# Substitutions in an antibody Fv modelled against a bacterial DUF4160 domain-containing protein

The target was a bacterial DUF4160 domain-containing protein: MKSYREGHYRFFLFSREEERMHVHVVSGEGEAKFWLDPDIELARNHKYSGKKLKQIESLVEVNYNELVSAWQQHFKCGSH

The starting Fv, numbered sequentially along each chain, was: VH: QVQLVESGGGVVQPGRSLRLSCAASGFTFSDYHMHWVRQAPGKGLEWVALILKGIDVAYYSDSVKGRFTISRDNSKNTLYLQLKSLRPDDTAVYYCVGEKIYGNIRLLDHWGQGTLVTVSS VL: DIQMTQSPSSLSASIGDRVTITCRASRHINTRVNWYQHKPGRAPKLLIYEASRLYAGVPSRFSGSGSGTDFTFTISSLQPEDFATYYCQQYITARLAFGGGTKVDIK

Backbone model:
Amino acid sequence: MKSYREGHYRFFLFSREEERMHVHVVSGEGEAKFWLDPDIELARNHKYSGKKLKQIESLVEVNYNELVSAWQQHFKCGSH
Amino acid sequence: QVQLVESGGGVVQPGRSLRLSCAASGFTFSDYHMHWVRQAPGKGLEWVALILKGIDVAYYSDSVKGRFTISRDNSKNTLYLQLKSLRPDDTAVYYCVGEKIYGNIRLLDHWGQGTLVTVSS
Amino acid sequence: DIQMTQSPSSLSASIGDRVTITCRASRHINTRVNWYQHKPGRAPKLLIYEASRLYAGVPSRFSGSGSGTDFTFTISSLQPEDFATYYCQQYITARLAFGGGTKVDIK
């Protein structure tokens, strides 16, 4: 598990569940999961409003390349 | 027609403050992440700051962090840069820049013509 | 932060010459590089994105290549309007960084 912090949000990368690149974005208001491959796509939402999701998407997209790079570096083929 | 028009530049003494403005037209301003980029005389381009679309989150270069504040007002299609504690090496032309992000692609394709800030005694 | 080291810092060339400019990133940045043209008194202009893709309306004499840490920008046949300063710029991180620039002057 790898995590990053941006303001009130924590970004988590989990390898054990699946190989498709993704990020979890967690705060006191909720949790959302985004696919990073082939493009940014909302996968799951827990408690975030639609407005908040658009705000979180801006954070994901500006950090997209760094998140993908970190995912590839830590969660290569053969990881759990 | 896309336009970004900077204003608020001028000559100021070290330690003073300035506020730059950038008026945007010809595109949907609220859909763009916005940057300031500067060029000191005889030097190259230097990225200064970024403010995201849709959320009050900003990023700064180390050279200006703690002294400069980027902000935006989508209702006025205007980007701002508050420059505090100015130093002579902040002397530069300051460009307003619009960015749209497409997955892994980041396009800084909207630029203003710049406003000159001169910090000297 | 990522440093972009651009070389040469300046060069002199004649109309019709092939011009090559290089840019090196301090770490692996995949193809996350843009190239710009900047003329005195004008706004910088985006030429190349994603290391090698030509931006709309840009003449085909401009090209780019590379991935990882080493990137090349080429003008295949220099024209009078191409005398300018050229910059690479990385975007793998949220915070951006430009190379130091390459001034292309008349020989």

All structures and binding outcomes were computed, and none was measured.

## 1. Heavy K53R and I101V

Heavy K53, in CDR-H2, formed a salt bridge with target E61 and a backbone hydrogen bond to target S58, while heavy I101, in CDR-H3, lay against target E61 and V62. With K53R and I101V, predicted affinity decreased, and the starting Fv remained the reference. Arginine preserved the lysine's interactions, but the shorter valine no longer reached V62, which heavy R106 now contacted. The lost hydrophobic contact was a plausible cause, although the substitutions were not separated.

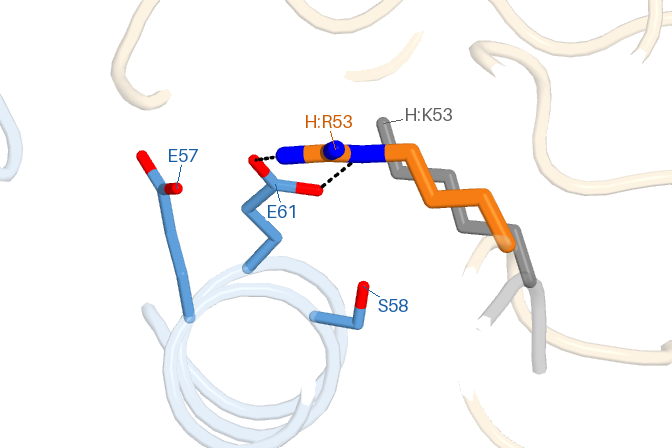
Heavy K53R beside target E57, S58 and E61, with the old side chain in gray, the new one in orange and target residues in blue. Only one of the repeated predictions is pictured each time, with dashes for its possible hydrogen bonds; the text goes by what most predictions agree on, which may be fewer bonds.

## 2. Light I92Q

Light I92, in CDR-L3, rested on target N65 and shared a backbone hydrogen bond with target E66. The I92Q design scored above the reference and replaced it. Glutamine retained these interactions and added hydrogen bonds to target S69 and the N65 backbone, while light Y91 gained a backbone hydrogen bond to N65. An amide probably suited this polar stretch of helix because it could donate and accept hydrogen bonds, as the isoleucine side chain could not.

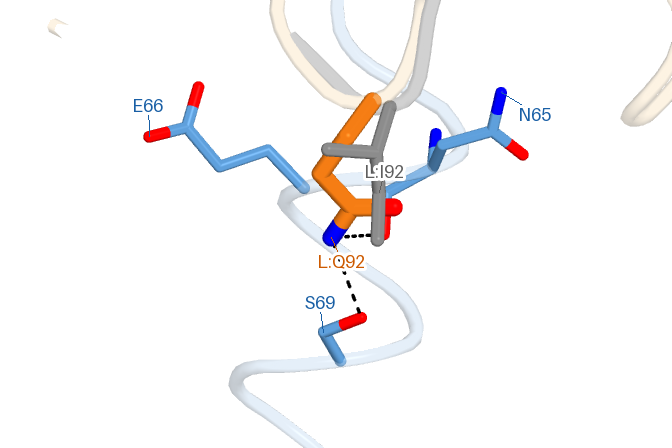
Light I92Q with target N65, E66 and S69.

## 3. Light Q92L and A94W

Q92L replaced the glutamine bonded to target N65, E66 and S69, and A94W enlarged a CDR-L3 alanine that sat against target V62. Predicted affinity decreased sharply. Leucine touched N65 but made no hydrogen bonds, tryptophan only grazed target V62, N63 and E66, and heavy H33 lost its contact with V62. Either the missing polar bonds or a poor fit of the bulky indole could have been responsible.

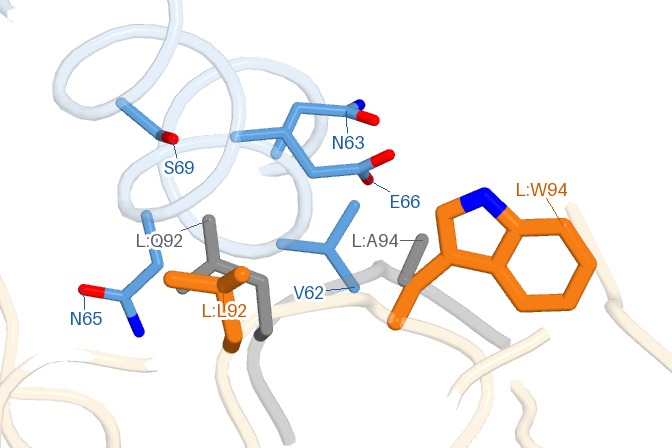
Light Q92L and A94W with target V62, N63, N65, E66 and S69.

## 4. Heavy I101T and N104R

This design altered CDR-H3 at I101, which covered target E61 and V62, and at N104, which lay against target Y64 and bonded through its backbone to target N65. It scored below the reference. Arginine reproduced the asparagine's contacts, whereas threonine only brushed E61 and left V62 to heavy R106. The small, polar threonine was the likelier cause, though a cost from arginine could not be excluded.

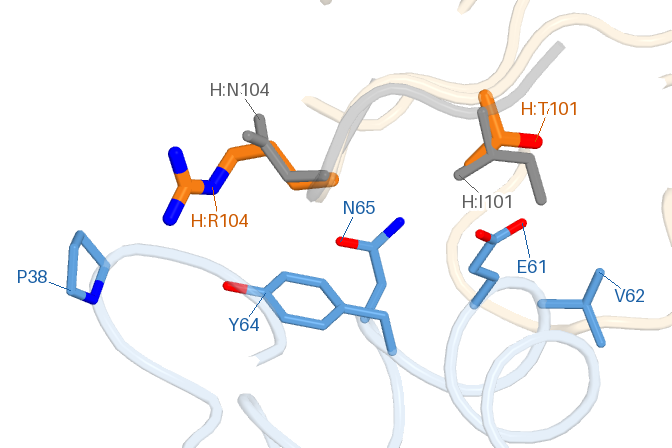
Heavy N104R and I101T with target P38, E61, V62, Y64 and N65.

## 5. Heavy K53E and I55L

K53E reversed the charge that paired with target E61, and I55L reshaped a CDR-H2 side chain resting on target Q55 and L59. Predicted affinity was essentially unchanged, and neither substitution was retained. Glutamate formed a hydrogen bond with target S58 but lay near the like charge of E61, and leucine kept only a marginal contact with Q55. The salt bridge and the isoleucine's contacts therefore appeared to contribute little.

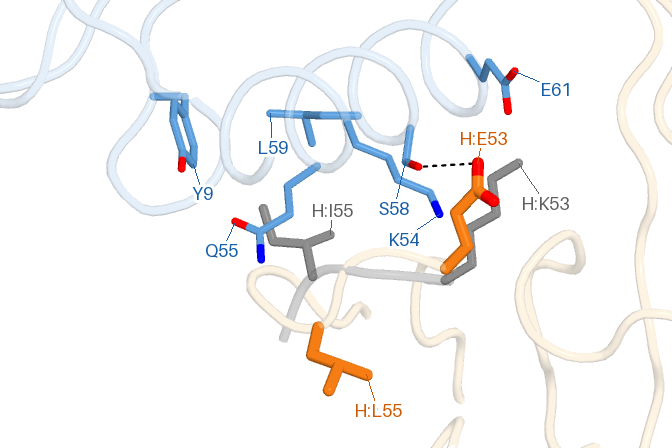
Heavy K53E and I55L with target Y9, K54, Q55, S58, L59 and E61.

## 6. Heavy Y59V and I101L

Heavy Y59, in CDR-H2, lay against E6 on a target strand and V62 on a target helix, with hydrogen bonds to target E6 and N63. It became valine, while I101, over target E61 and V62, became leucine. The design scored far below the reference. The complex could not be modelled reliably, so no new contacts could be assigned. Valine lacked the tyrosine's reach and hydroxyl, which offered a possible explanation, but its effect was not isolated.

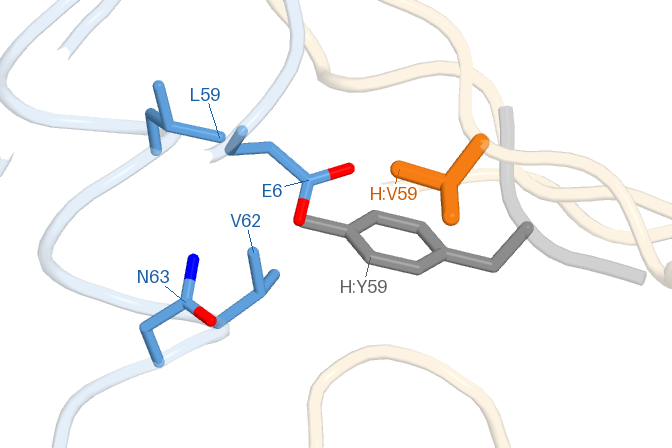
Heavy Y59V with target E6, L59, V62 and N63.

## 7. Light N30Y

N30Y placed an aromatic ring at a CDR-L1 position that had made no consistent contact with the target. The design scored level with the reference and was not carried forward. Tyrosine reached target S69, but touching this small polar residue at the edge of the site apparently added little.

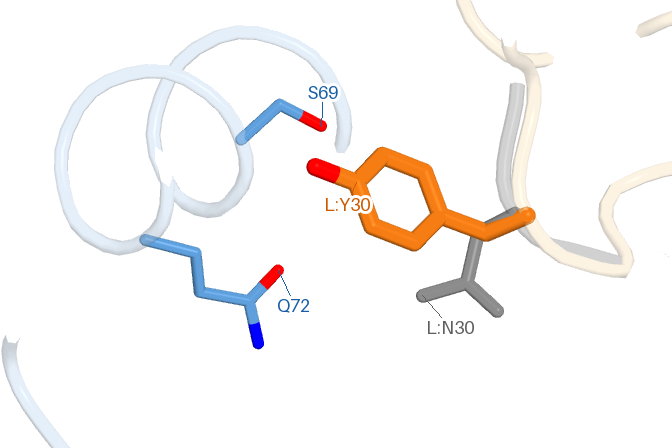
Light N30Y with target S69 and Q72.

## 8. Heavy Y59P and G103P

Prolines replaced heavy Y59, which engaged target E6, V62 and N63, and heavy G103, a CDR-H3 residue in slight contact with target Y64. A large decrease in predicted affinity followed. P59 only grazed E6, P103 only grazed target D39, and heavy N104 lost its backbone bond to target N65. New contacts from heavy R106, light R32 and light Q92 did not compensate. Removing the tyrosine was again a likely cause, but exchanging flexible glycine for proline might also have distorted CDR-H3.

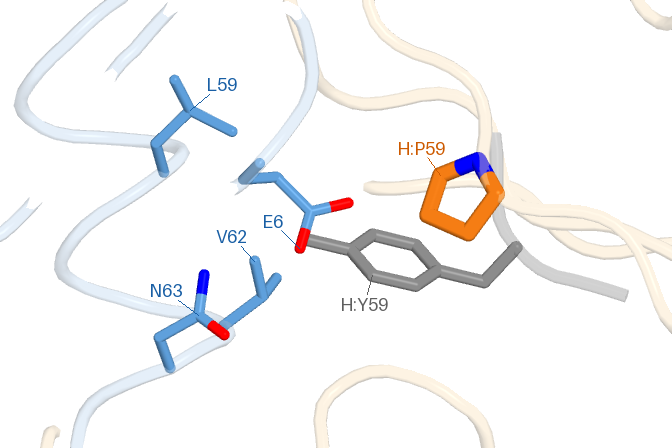
Heavy Y59P with target E6, L59, V62 and N63.

## 9. Heavy K53E

Here K53E was made alone, at the lysine that engaged target S58 and E61. Predicted affinity held steady, and the reference was kept. Glutamate bonded to S58, heavy R106 gained a hydrogen bond to the backbone of target V62, and heavy I55 lost contact with target L59. The salt bridge thus seemed dispensable, perhaps because exposed ion pairs gain little in competition with water, or because the new bonds offset its loss.

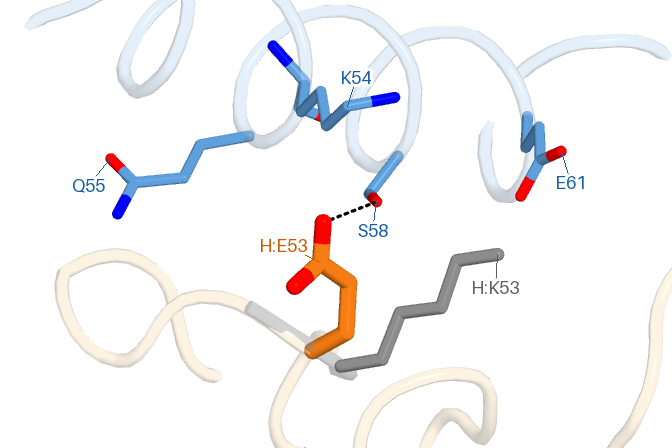
Heavy K53E with target K54, Q55, S58 and E61.

## 10. Heavy I101P and N104R

I101P removed the isoleucine over target E61 and V62, and N104R lengthened the residue beside target Y64 and N65. The pair scored below the reference. Arginine formed a salt bridge with target D39 and hydrogen bonds to target Y64 and the P38 backbone, but lost the backbone bond to N65. Proline made no consistent contact, and heavy R106 again met V62. The added polar bonds apparently could not make up for the contacts surrendered.

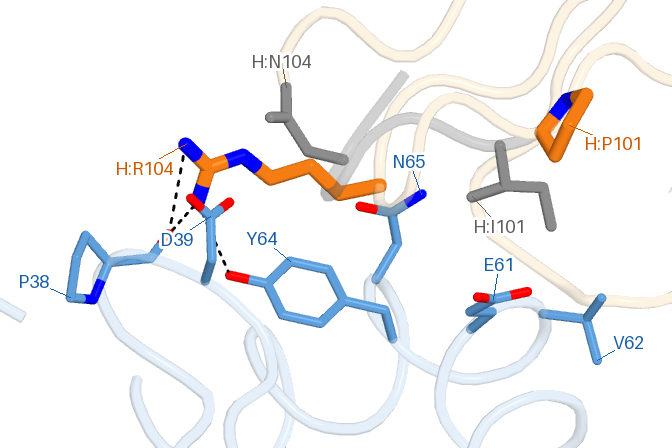
Heavy N104R and I101P with target P38, D39, E61, V62, Y64 and N65.

## 11. Heavy G54N and N104S

Heavy G54, in CDR-H2, bonded through its backbone to target Q55, and heavy N104 contacted target Y64 and N65. With G54N and N104S, predicted affinity increased, and this design, which also carried light I92Q, became the reference. N54 kept the Q55 bond and added a hydrogen bond to target S58, while the smaller S104 preserved the asparagine's contacts. The additional bond was a plausible source of the gain, but neither substitution was tested alone.

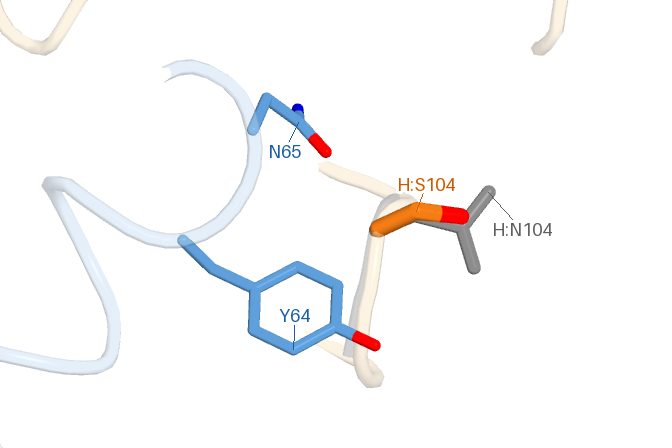
Heavy N104S with target Y64 and N65.

## 12. Heavy L52W and R106K

Heavy L52, in CDR-H2, lay against the hydrophobic target residues L59 and V62, whereas heavy R106, in CDR-H3, only skimmed target V62 and N65. The design with L52W and R106K scored far below the reference. No dependable binding arrangement emerged, so contacts could not explain the result. Tryptophan might have been too large for the leucine's space, although the lysine could also have contributed.

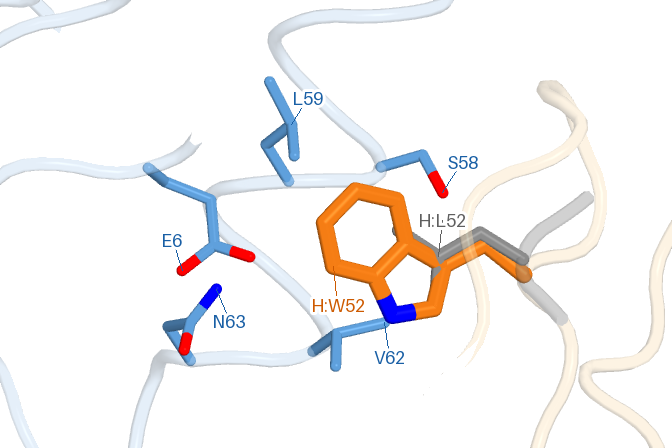
Heavy L52W with target E6, S58, L59, V62 and N63.

## 13. Heavy I101P

I101P was next made alone, replacing the side chain that spanned target E61 and V62. Predicted affinity decreased. Proline touched E61 but not V62, which heavy R106 contacted instead. This isolated a cost at position 101, probably from reduced hydrophobic coverage, a constrained loop backbone, or both.

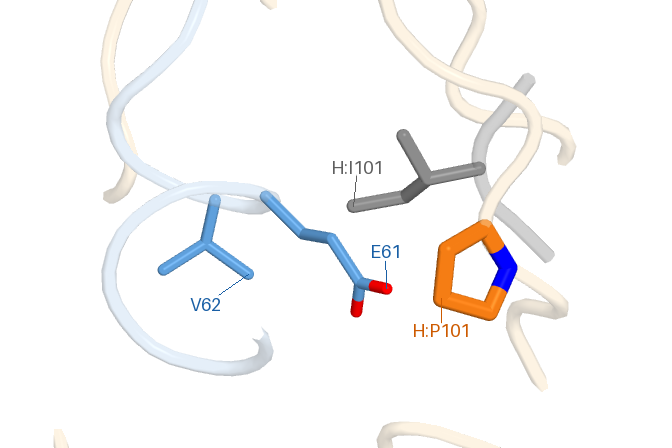
Heavy I101P with target E61 and V62.

## 14. Heavy I101L and light R32V

Heavy I101, over target E61 and V62, became leucine, and light R32, a CDR-L1 residue that lay against and hydrogen-bonded to target N65, became valine. The design scored about the same as the reference and was set aside. Leucine contacted E61, leaving V62 to heavy R106, and valine touched N65 without bonding. Hydrogen bonds from heavy Y59 to target N63 and heavy S104 to N65 disappeared, while light R27 gained a salt bridge with target E66 and light N30 bonded to target Q72.

These gains might have balanced the losses, or leucine's bulk might have sufficed without direct V62 contact. Its tolerance here also pointed towards Y59V as the main liability in design 6.

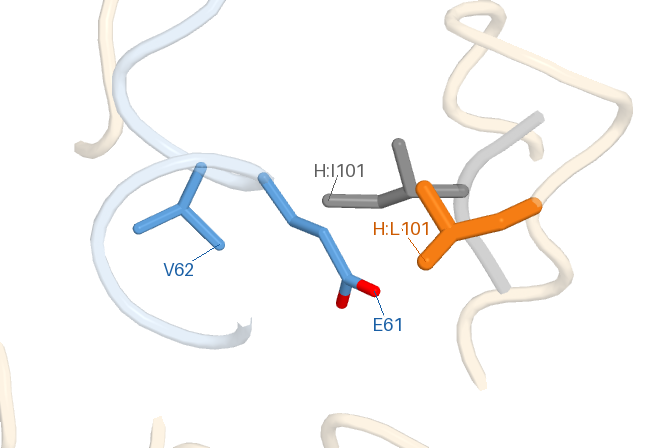
Heavy I101L with target E61 and V62.

## 15. Light R32T

R32T alone shortened the light-chain residue bonded to target N65. There was no appreciable change in predicted affinity, and the reference stood. Threonine still touched N65, but the hydrogen bond was lost, as were those from light Y91 to N65 and heavy Y59 to target N63. Light R27 and Q92 formed new polar interactions with target E66, and light N30 bonded to target Q72. Neighbouring residues thus seemed able to compensate for the arginine.

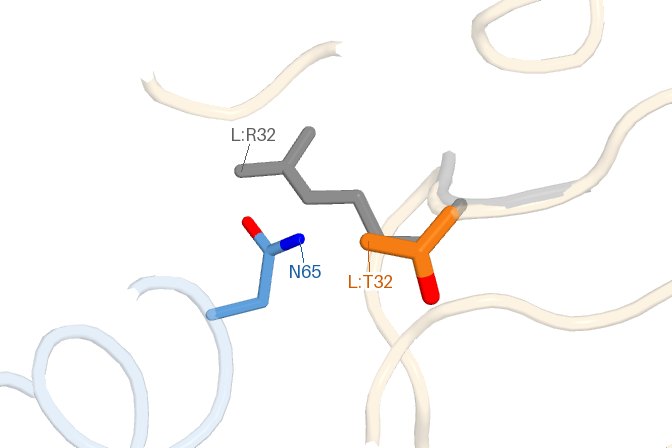
Light R32T with target N65.

## 16. Heavy I101P and light N30G

Heavy I101P, at the contact with target E61 and V62, was combined with light N30G, which removed a side chain just within reach of target Q72. This design scored below the reference. Proline again contacted only E61, glycine made no lasting contact, heavy R106 met V62 and light R32 bonded to target S69. Since I101P alone had decreased predicted affinity, it was probably sufficient to explain the result.

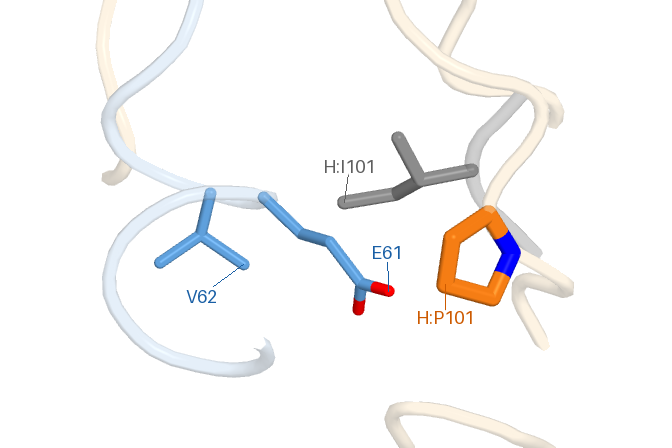
Heavy I101P with target E61 and V62.

## The final design and the preferences of the target

Design 11, carrying light I92Q and heavy G54N and N104S, was the best overall. It scored far above the starting Fv, although its interface was predicted with only moderate confidence.

Its sequence was: VH: QVQLVESGGGVVQPGRSLRLSCAASGFTFSDYHMHWVRQAPGKGLEWVALILKNIDVAYYSDSVKGRFTISRDNSKNTLYLQLKSLRPDDTAVYYCVGEKIYGSIRLLDHWGQGTLVTVSS VL: DIQMTQSPSSLSASIGDRVTITCRASRHINTRVNWYQHKPGRAPKLLIYEASRLYAGVPSRFSGSGSGTDFTFTISSLQPEDFATYYCQQYQTARLAFGGGTKVDIK

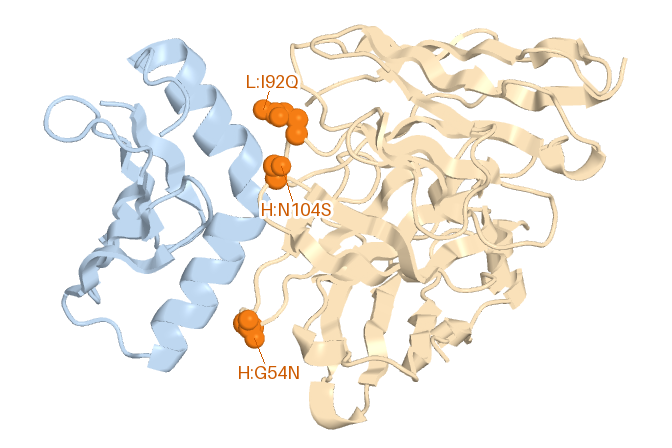
The final complex, with the target in pale blue, the binder in pale orange and side chains that differ from the start as orange spheres.

The predictions favored a binder that covered the hydrophobic target residues L59 and V62 and offered hydrogen bonds to the polar residues around them. Heavy H33, L52, Y59 and I101 and light A94 surrounded V62, with heavy L52, I55 and V57 over L59. Heavy 101 appeared to need a large aliphatic side chain: isoleucine served, leucine was tolerated in one pairing, and every design with valine, threonine or proline scored below its reference. Tyrosine at heavy 59, which also reached target E6, seemed worth preserving, though it was only ever changed alongside another residue.

On the polar surface, the clearest predicted gain came from glutamine at light 92, facing target N65, E66 and S69. Asparagine at heavy 54, facing target Q55 and S58, was favored together with serine at heavy 104. Charge at heavy 53 and light 32, and a larger side chain at light 30, mattered little. On the evidence of paired substitutions, the predictions argued against tryptophan at heavy 52 or light 94, leucine at light 92, proline at heavy 103, arginine at heavy 104 and any loss of the heavy 59 tyrosine.